Designing a minibinder against a YppE family protein

The target was a YppE family protein from Ectobacillus, possibly a single domain of it. Its binding site combined helical surface with neighbouring loops and presented aromatic, aliphatic and charged side chains.

Target sequence: MNQLLFYTNEVLQKNDEMLKMFHKRMEQKADFYTDIKPFVERIDELAVNWKKEAVEWVHAERPRFIHVIQIEQTYENLQRNALECFMSHAKVRRFLETHKAIAYVLNNIIDEVNSM

Starting minibinder, 93 residues: GEKLEPITDRDLLDITDSLQESLKNAKLPSVKIAADKGLIVIMDNSISDKESKVTFYRKRGGRGSIRTKEVVVEKKRERMTKIFLALLEFLLN

The predicted pose of the binder on its target:
């Protein structure tokens, strides 16, 4: 339980950081070694740990409106947006919709855990 | 054909690092780096003193055609960022 909330909040914070980087991507030149690689690696590490805890929680607690497929989709969405937030030619609507979908699932988990 | 596994964030990072490692030995004329999953990347360091040519090849799996893209980059620290982003755009488009 504590590990799920910890990782969910960490991933939510990274999702906010991705949006900020996305808005700045044309004006701030990211460097592969000092900016891109460490950011992507950190998100991957957090997302893997978050996914493990979230899937285990769904199996153990069987929340009514949160399903493993949503967790798997959120993991994939995190991976995609972590890369796309640096792309000058990214499709803006797709990125923003993916950002919102990630936040939706993460906040639902926080709300469900807090209501237990 | 066979179903190819998706190219992951870690694959992209590893490819970019391998290209940088090839440049540590400034005397290497070219480097071929294959990521499993239908991607081949070739860096040609011999086109000039100031630039390298990087060519991406992607097999679509099965009997699909092979896509290619070339990018020319200066032999500067910033080239790895340009290569990474060009590769990412190639794979997502």

All structures and binding outcomes described here were computed, and none was measured in an experiment.

The starting binder met the target with two helices. On helix 1, Asp9, Leu13, Thr16 and Gln20 rested against the site, while Arg10 and Asp17 formed salt bridges with target Asp44 and Lys37, respectively. Helix 2 ran from target Phe32 and Tyr33 towards target Met87 and His89. Each mutant was made from, and compared with, the best design up to that point, called the working design. Mutations always refer to binder residues.

1. Leu88→Ile/Glu89→Ile ranked far lower than the starting design. On helix 2, Leu88 had lain against target Leu83 and Met87, while Glu89 had touched target Met87 and hydrogen-bonded to target His89. The mutant could not be placed on the target with confidence. Isoleucine cannot make that side-chain hydrogen bond, and its branch next to the backbone suits a helix less well, so either mutation may have contributed.

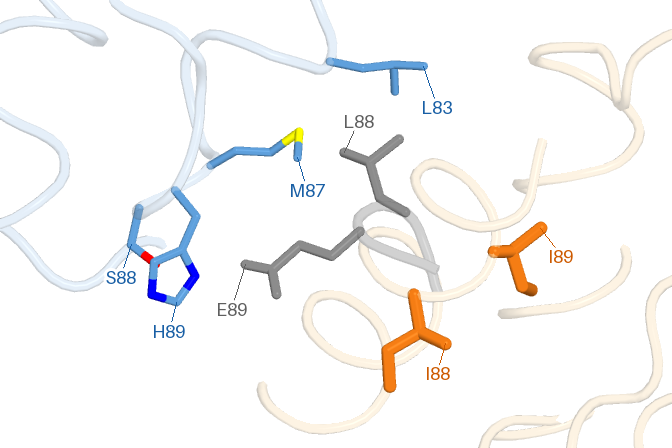
Leu88→Ile/Glu89→Ile overlaid on the earlier pose, with old side chains in gray, new ones in orange and target Leu83, Met87 and His89 in blue. Each close-up shows one of several predicted models, with close polar atoms joined by dashes; a bond that most other predictions lack is treated as absent in the text.

2. Leu85→Ile/Glu89→Ile/Leu92→Tyr was predicted to be very harmful. Binder Leu85 had contacted target Phe86, and binder Leu92 had reached target Glu84 and Met87. No reliable pose emerged, so there were no new contacts to interpret. Glu89→Ile was shared with the first mutant, which made it a suspect, but it was never tested alone.

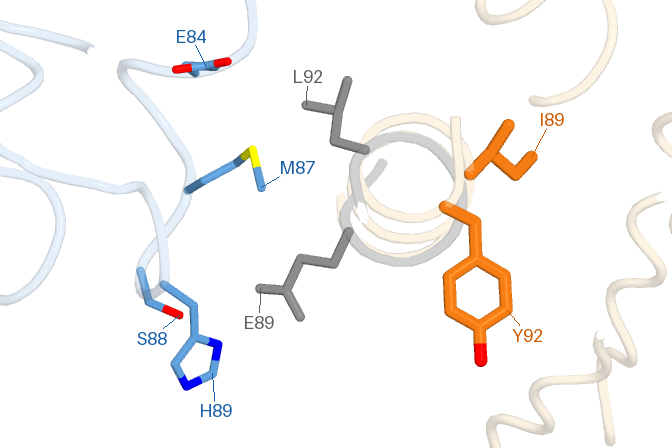
Glu89→Ile/Leu92→Tyr overlaid on the earlier pose, beside target Glu84, Met87 and His89.

3. With Arg10→Ile/Leu88→Glu, predicted affinity was far lower. The first mutation removed the positive charge that had paired with target Asp44. The second put a carboxylate where leucine had covered target Leu83 and Met87. Burying a charge without a partner is costly, so both changes were plausible causes, although the mutant's placement was too uncertain to show either effect.

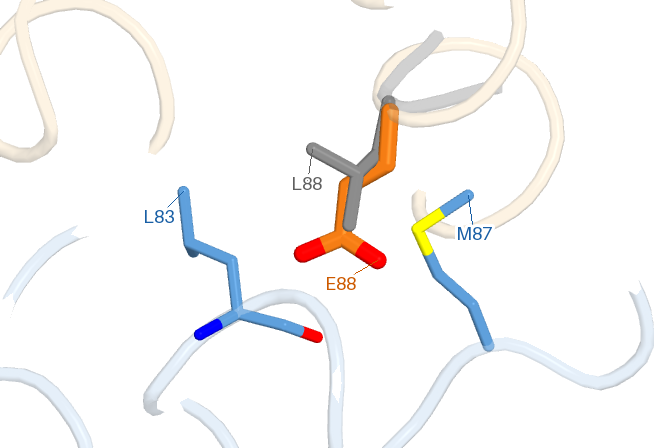
Leu88→Glu superimposed on the earlier pose, with target Leu83 and Met87.

4. Arg77→His/Leu85→Met ranked far lower. Both positions lay on helix 2, where Arg77 had only grazed target Tyr33 and Leu85 had leaned on target Phe86. Methionine keeps leucine's nonpolar character, though with a longer, more flexible chain. The mutant had no dependable pose, and the old contacts did not explain so large a drop.

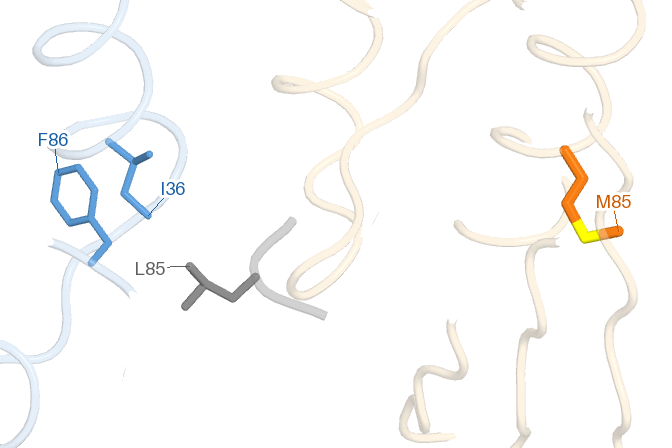
Leu85→Met laid onto the earlier pose, near target Ile36 and Phe86.

5. Asp9→Glu/Arg77→Leu was predicted to be harmful. Binder Asp9, on helix 1, had sat against target Val40, Gln79 and Leu83, a largely nonpolar patch. Glutamate kept the negative charge and lengthened the side chain, which may have fitted poorly there. The prediction did not settle on a bound arrangement, however, and the loss of binder Arg77 could also have mattered.

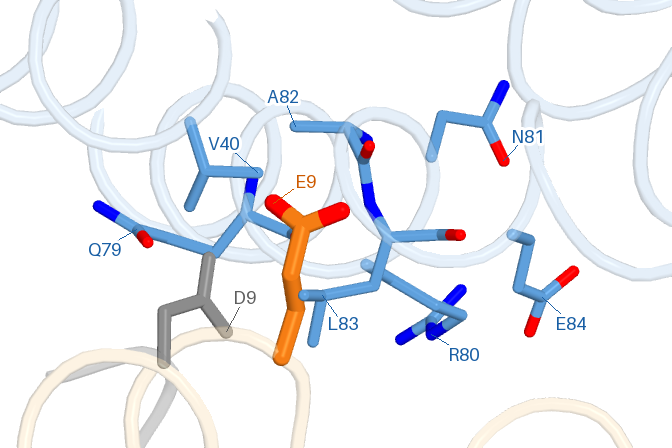
Asp9→Glu overlaid on the earlier pose, among target residues including Val40, Gln79 and Leu83.

6. For Gln20→Glu/Leu88→Lys, predicted affinity was much lower, and the starting sequence remained the working design. Binder Gln20 had touched target Tyr33, and binder Leu88 had covered target Leu83 and Met87. The new contacts could not be trusted. Charges of both signs at binder position 88 had now accompanied large losses, suggesting a need for a nonpolar side chain, though neither was tried alone.

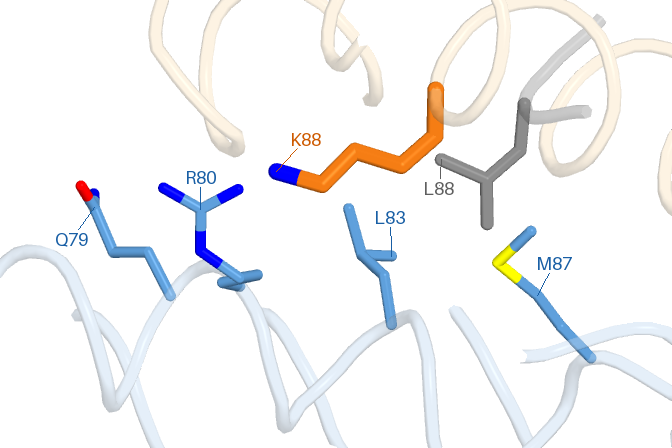
Leu88→Lys with target Gln79, Arg80, Leu83 and Met87.

7. Asp9→Leu ranked higher and became the working design. Leucine kept the contacts with target Val40, Gln79 and Leu83 and extended to target Asp44 and Ala82, while its backbone hydrogen-bonded to target Gln79. Elsewhere, binder Leu12 met target Leu83 and binder Gln20 hydrogen-bonded to target Lys37, although binder Leu13 lost touch with target Phe32 and Lys37. Because the mutation stood alone, the gain belonged to it. The likely reason was that leucine covered the nonpolar patch without the cost of stripping water from a carboxylate.

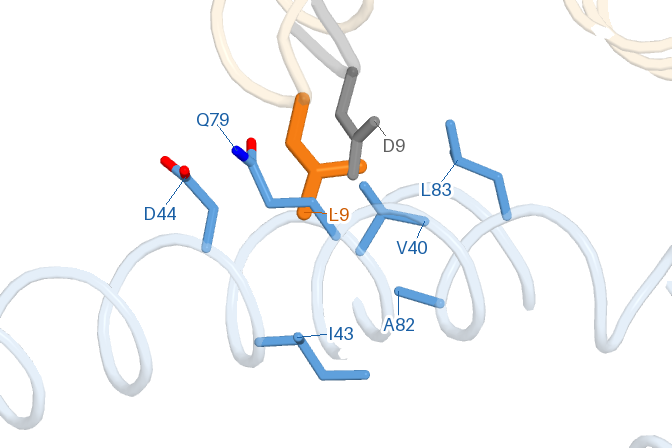
Asp9→Leu with target Val40, Asp44, Gln79, Ala82 and Leu83.

8. Ile40→Thr/Glu74→Pro/Leu92→Ser was predicted to be helpful, and all three mutations were carried forward. Binder positions 40 and 74 lay in strands and had no consistent contact with the target before or after. On helix 2, Ser92 still touched target Met87 but gave up leucine's contact with target Glu84. These contacts did not account for the gain, which may have come through the binder's own fold.

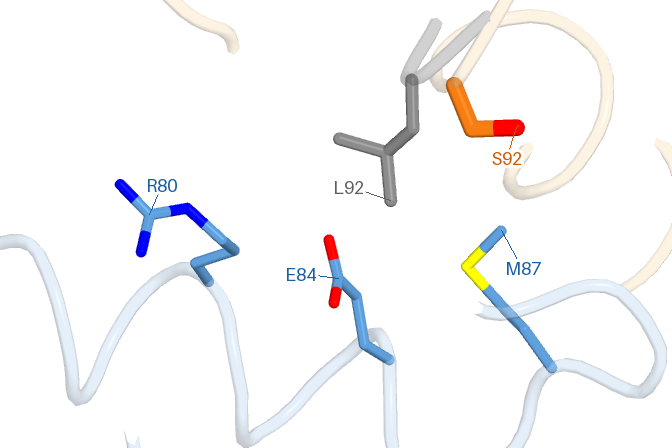
Leu92→Ser beside target Arg80, Glu84 and Met87.

9. Tyr57→Ser was predicted to be harmless, ranking about level with the working design, and was not kept. Neither side chain at this position on binder strand 3 engaged the target in any steady way. That was consistent with a large change in side-chain size making little difference.

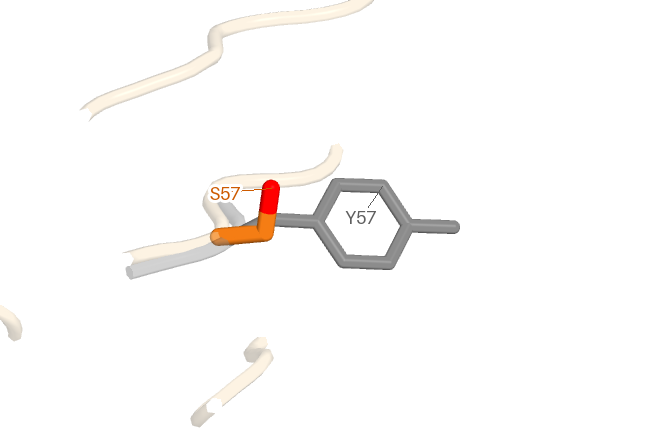
Tyr57→Ser, with no target residue near enough to be drawn.

10. Thr16→Ala/Arg79→Ser gave higher predicted affinity, and both mutations entered the working design. Binder Ala16 rested on target Phe32 as threonine had, while binder position 79 made no lasting target contact in either form. Binder Arg77 gained a backbone hydrogen bond to target Tyr33 but lost a salt bridge with target Asp31. Binder Leu85 reached target Ile36, binder Leu9 left target Ala82, and binder Asp17 no longer sat close to the like charge of target Glu41. Alanine is small and favors helices, so it may have let the binder settle better, but its effect could not be separated from that of Arg79→Ser.

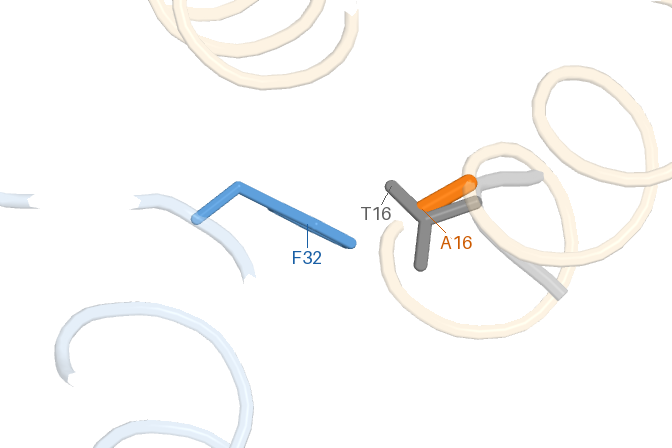
Thr16→Ala next to target Phe32.

11. Leu13→Met/Met80→Phe ranked far below the working design. Binder Leu13 had lain on target Val40 and Glu41, whereas methionine contacted target Phe32 instead. Binder Phe80 kept the contacts with target Phe32 and Tyr33, and binder Thr81 gained one with target Asp31. The backbone hydrogen bond from binder Leu9 to target Gln79 disappeared. Helix 1 may have been seated less well, through either the flexible methionine or the bulkier ring on the other helix.

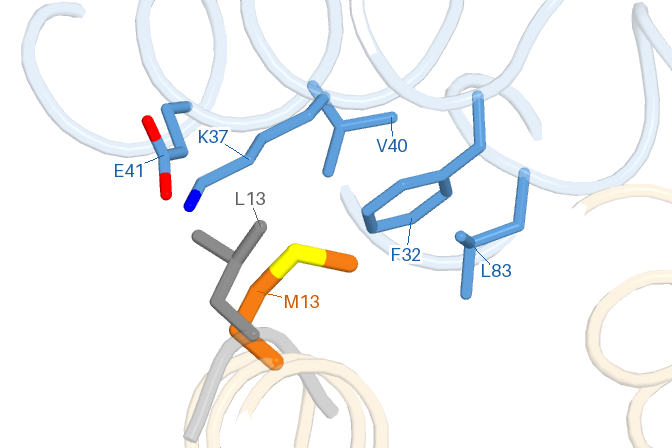
Leu13→Met with target Phe32, Lys37, Val40, Glu41 and Leu83.

12. Predicted affinity was lower for Ala16→Val/Arg77→Lys/Thr81→Ile. Binder Val16 touched target Lys37 as well as Phe32, and binder Lys77 preserved arginine's interactions with target Tyr33. Binder Ile81 lay against target Phe32 and Ile36 but could not make threonine's hydrogen bond to the target Phe32 backbone. Some packing was gained elsewhere, while binder Leu85 lost target Ile36. One reading was that the added packing did not repay the lost hydrogen bond, though no mutant isolated this.

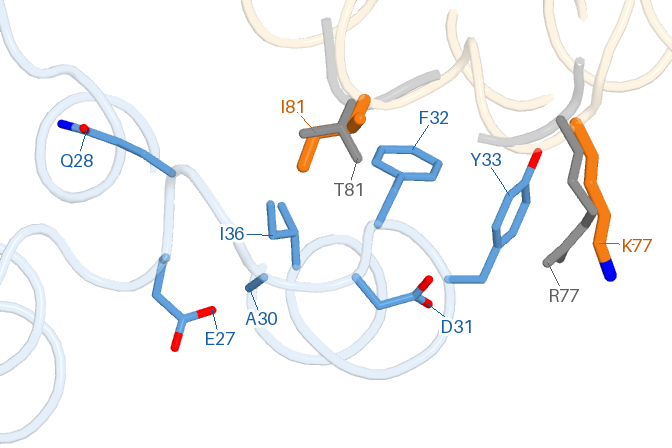
Arg77→Lys/Thr81→Ile with target Asp31, Phe32, Tyr33 and Ile36.

13. Leu13→Tyr/Arg77→Gln was predicted to be strongly harmful. Binder Tyr13 stayed on target Val40 and Glu41 and added a hydrogen bond to the latter's backbone. Binder Gln77 and Gln20 each hydrogen-bonded to target Tyr33. However, the backbone hydrogen bonds from binder position 77 to target Tyr33 and from binder Leu9 to target Gln79 were lost. New hydrogen bonds thus did not guarantee a better rank, perhaps because accommodating the tyrosine ring disturbed the existing fit.

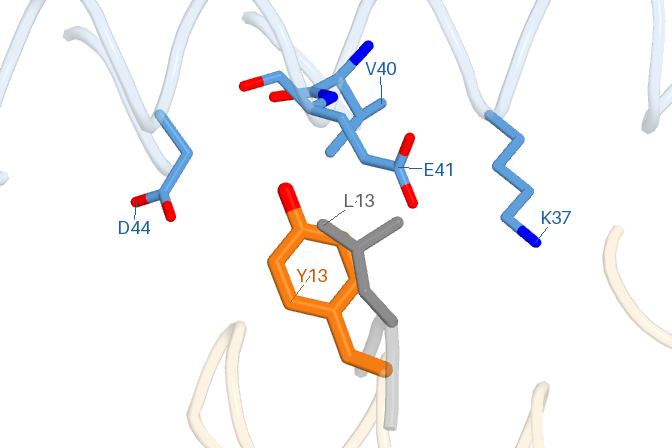
Leu13→Tyr with target Lys37, Val40, Glu41 and Asp44.

14. Thr8→Ser/Arg10→Tyr ranked much lower. Binder Thr8, in a loop, had only brushed target Gln79, whereas binder Arg10 had formed the salt bridge with target Asp44. Neither replacement held a stable contact, and the binder shifted. Its Leu9 lost the hydrogen bond to target Gln79, its Leu12 left target Leu83, and its Leu13 left target Val40. The salt bridge had probably helped to position helix 1, although the loop mutation could not be excluded.

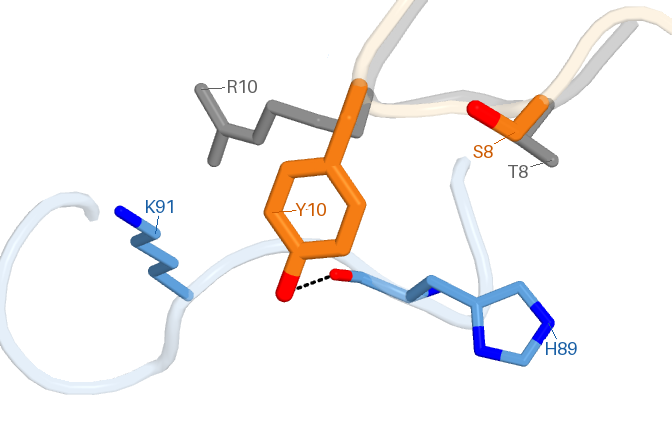
Thr8→Ser/Arg10→Tyr with the old binder laid onto the new pose, near target His89 and Lys91.

15. With Leu9→Phe/Leu12→Tyr/Met80→Phe, predicted affinity was far lower. Each ring kept the packing partners of the residue it replaced, binder Phe9 also reached target Ala82, and binder Glu89 gained a hydrogen bond to target Ser88. Yet the binder's backbone hydrogen bonds to target Gln79 and Tyr33 vanished, and binder Leu13 came away from target Val40. The larger side chains may have propped the helices out of their close fit.

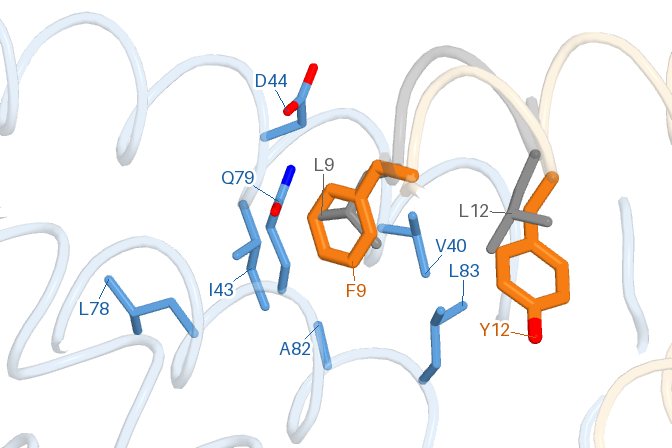
Leu9→Phe/Leu12→Tyr with target Val40, Asp44, Gln79, Ala82 and Leu83.

16. Arg10→His/Phe84→Arg was predicted to be very harmful. The binder adopted a different pose, in which His10 had no regular target partner and the salt bridge to target Asp44 was gone. Binder Phe84, on helix 2, had nestled against target Phe32 and Ile36. Its arginine replacement instead lay on target Leu83, near the like charge of target Arg80. Removing a charge pair and a nonpolar anchor together probably left too little to hold the earlier arrangement.

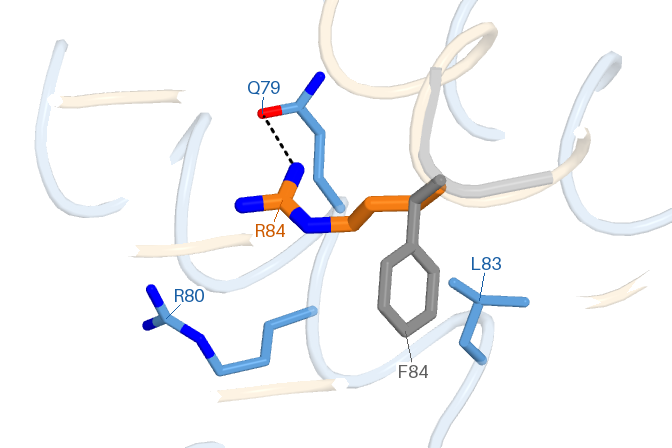
Phe84→Arg with the old binder laid onto the new pose, beside target Gln79, Arg80 and Leu83.

17. Phe84→Lys ranked far lower. A flexible, charged chain replaced the ring that had met target Phe32 and Ile36, and no convincing bound pose remained. This single mutation showed that the prediction depended heavily on binder position 84, presumably because those target side chains needed a nonpolar partner.

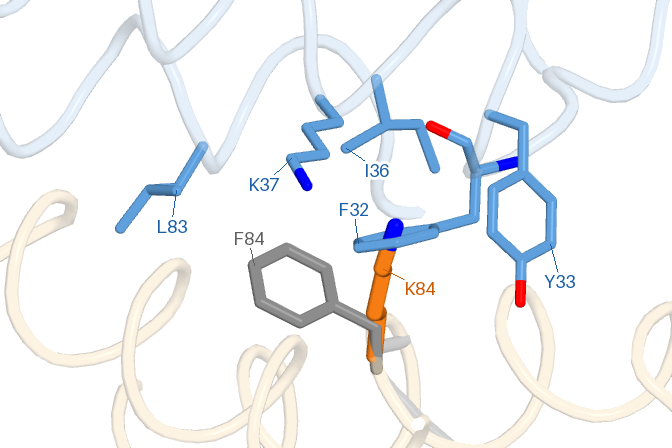
Phe84→Lys overlaid on the earlier pose, with target Phe32, Tyr33 and Ile36.

The best design overall was mutant 10, which carried Asp9→Leu/Thr16→Ala/Ile40→Thr/Glu74→Pro/Arg79→Ser/Leu92→Ser. It ranked far higher than the start, and its interface was predicted with confidence.

Final sequence: GEKLEPITLRDLLDIADSLQESLKNAKLPSVKIAADKGLTVIMDNSISDKESKVTFYRKRGGRGSIRTKEVVVPKKRESMTKIFLALLEFLSN

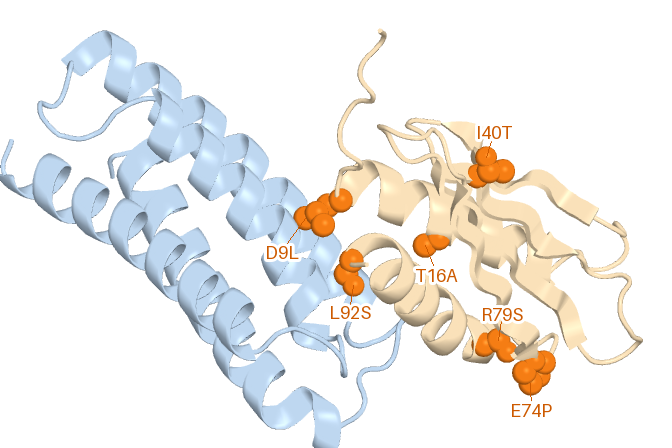
The whole final complex, with the target in pale blue, the binder in pale orange and the side chains that differ from the start as orange spheres.

Against this target, the predictions favored two helices with a closely fitted nonpolar face. The clearest evidence came from single mutations: leucine was preferred to aspartate at binder position 9, against target Val40 and Leu83, and phenylalanine to lysine at binder position 84, against target Phe32 and Ile36. Combined mutations gave less direct support for binder leucines at 12, 13, 85 and 88, a small alanine at 16 facing target Phe32, and methionine at 80 beside target Phe32 and Tyr33.

Around that face, the favored design paired binder Arg10 with target Asp44 and binder Asp17 with target Lys37, though Asp17 was never varied. It also kept the hydrogen bond from binder Thr81 to the target Phe32 backbone, and backbone hydrogen bonds from binder Leu9 and Arg77 to target Gln79 and Tyr33. The predictions argued against charges at binder positions 9, 84 and 88. More tentatively, they argued against replacing binder Arg10 or Glu89, and against putting aromatic rings at binder positions 9, 12, 13 and 80, where slimmer nonpolar side chains already fitted.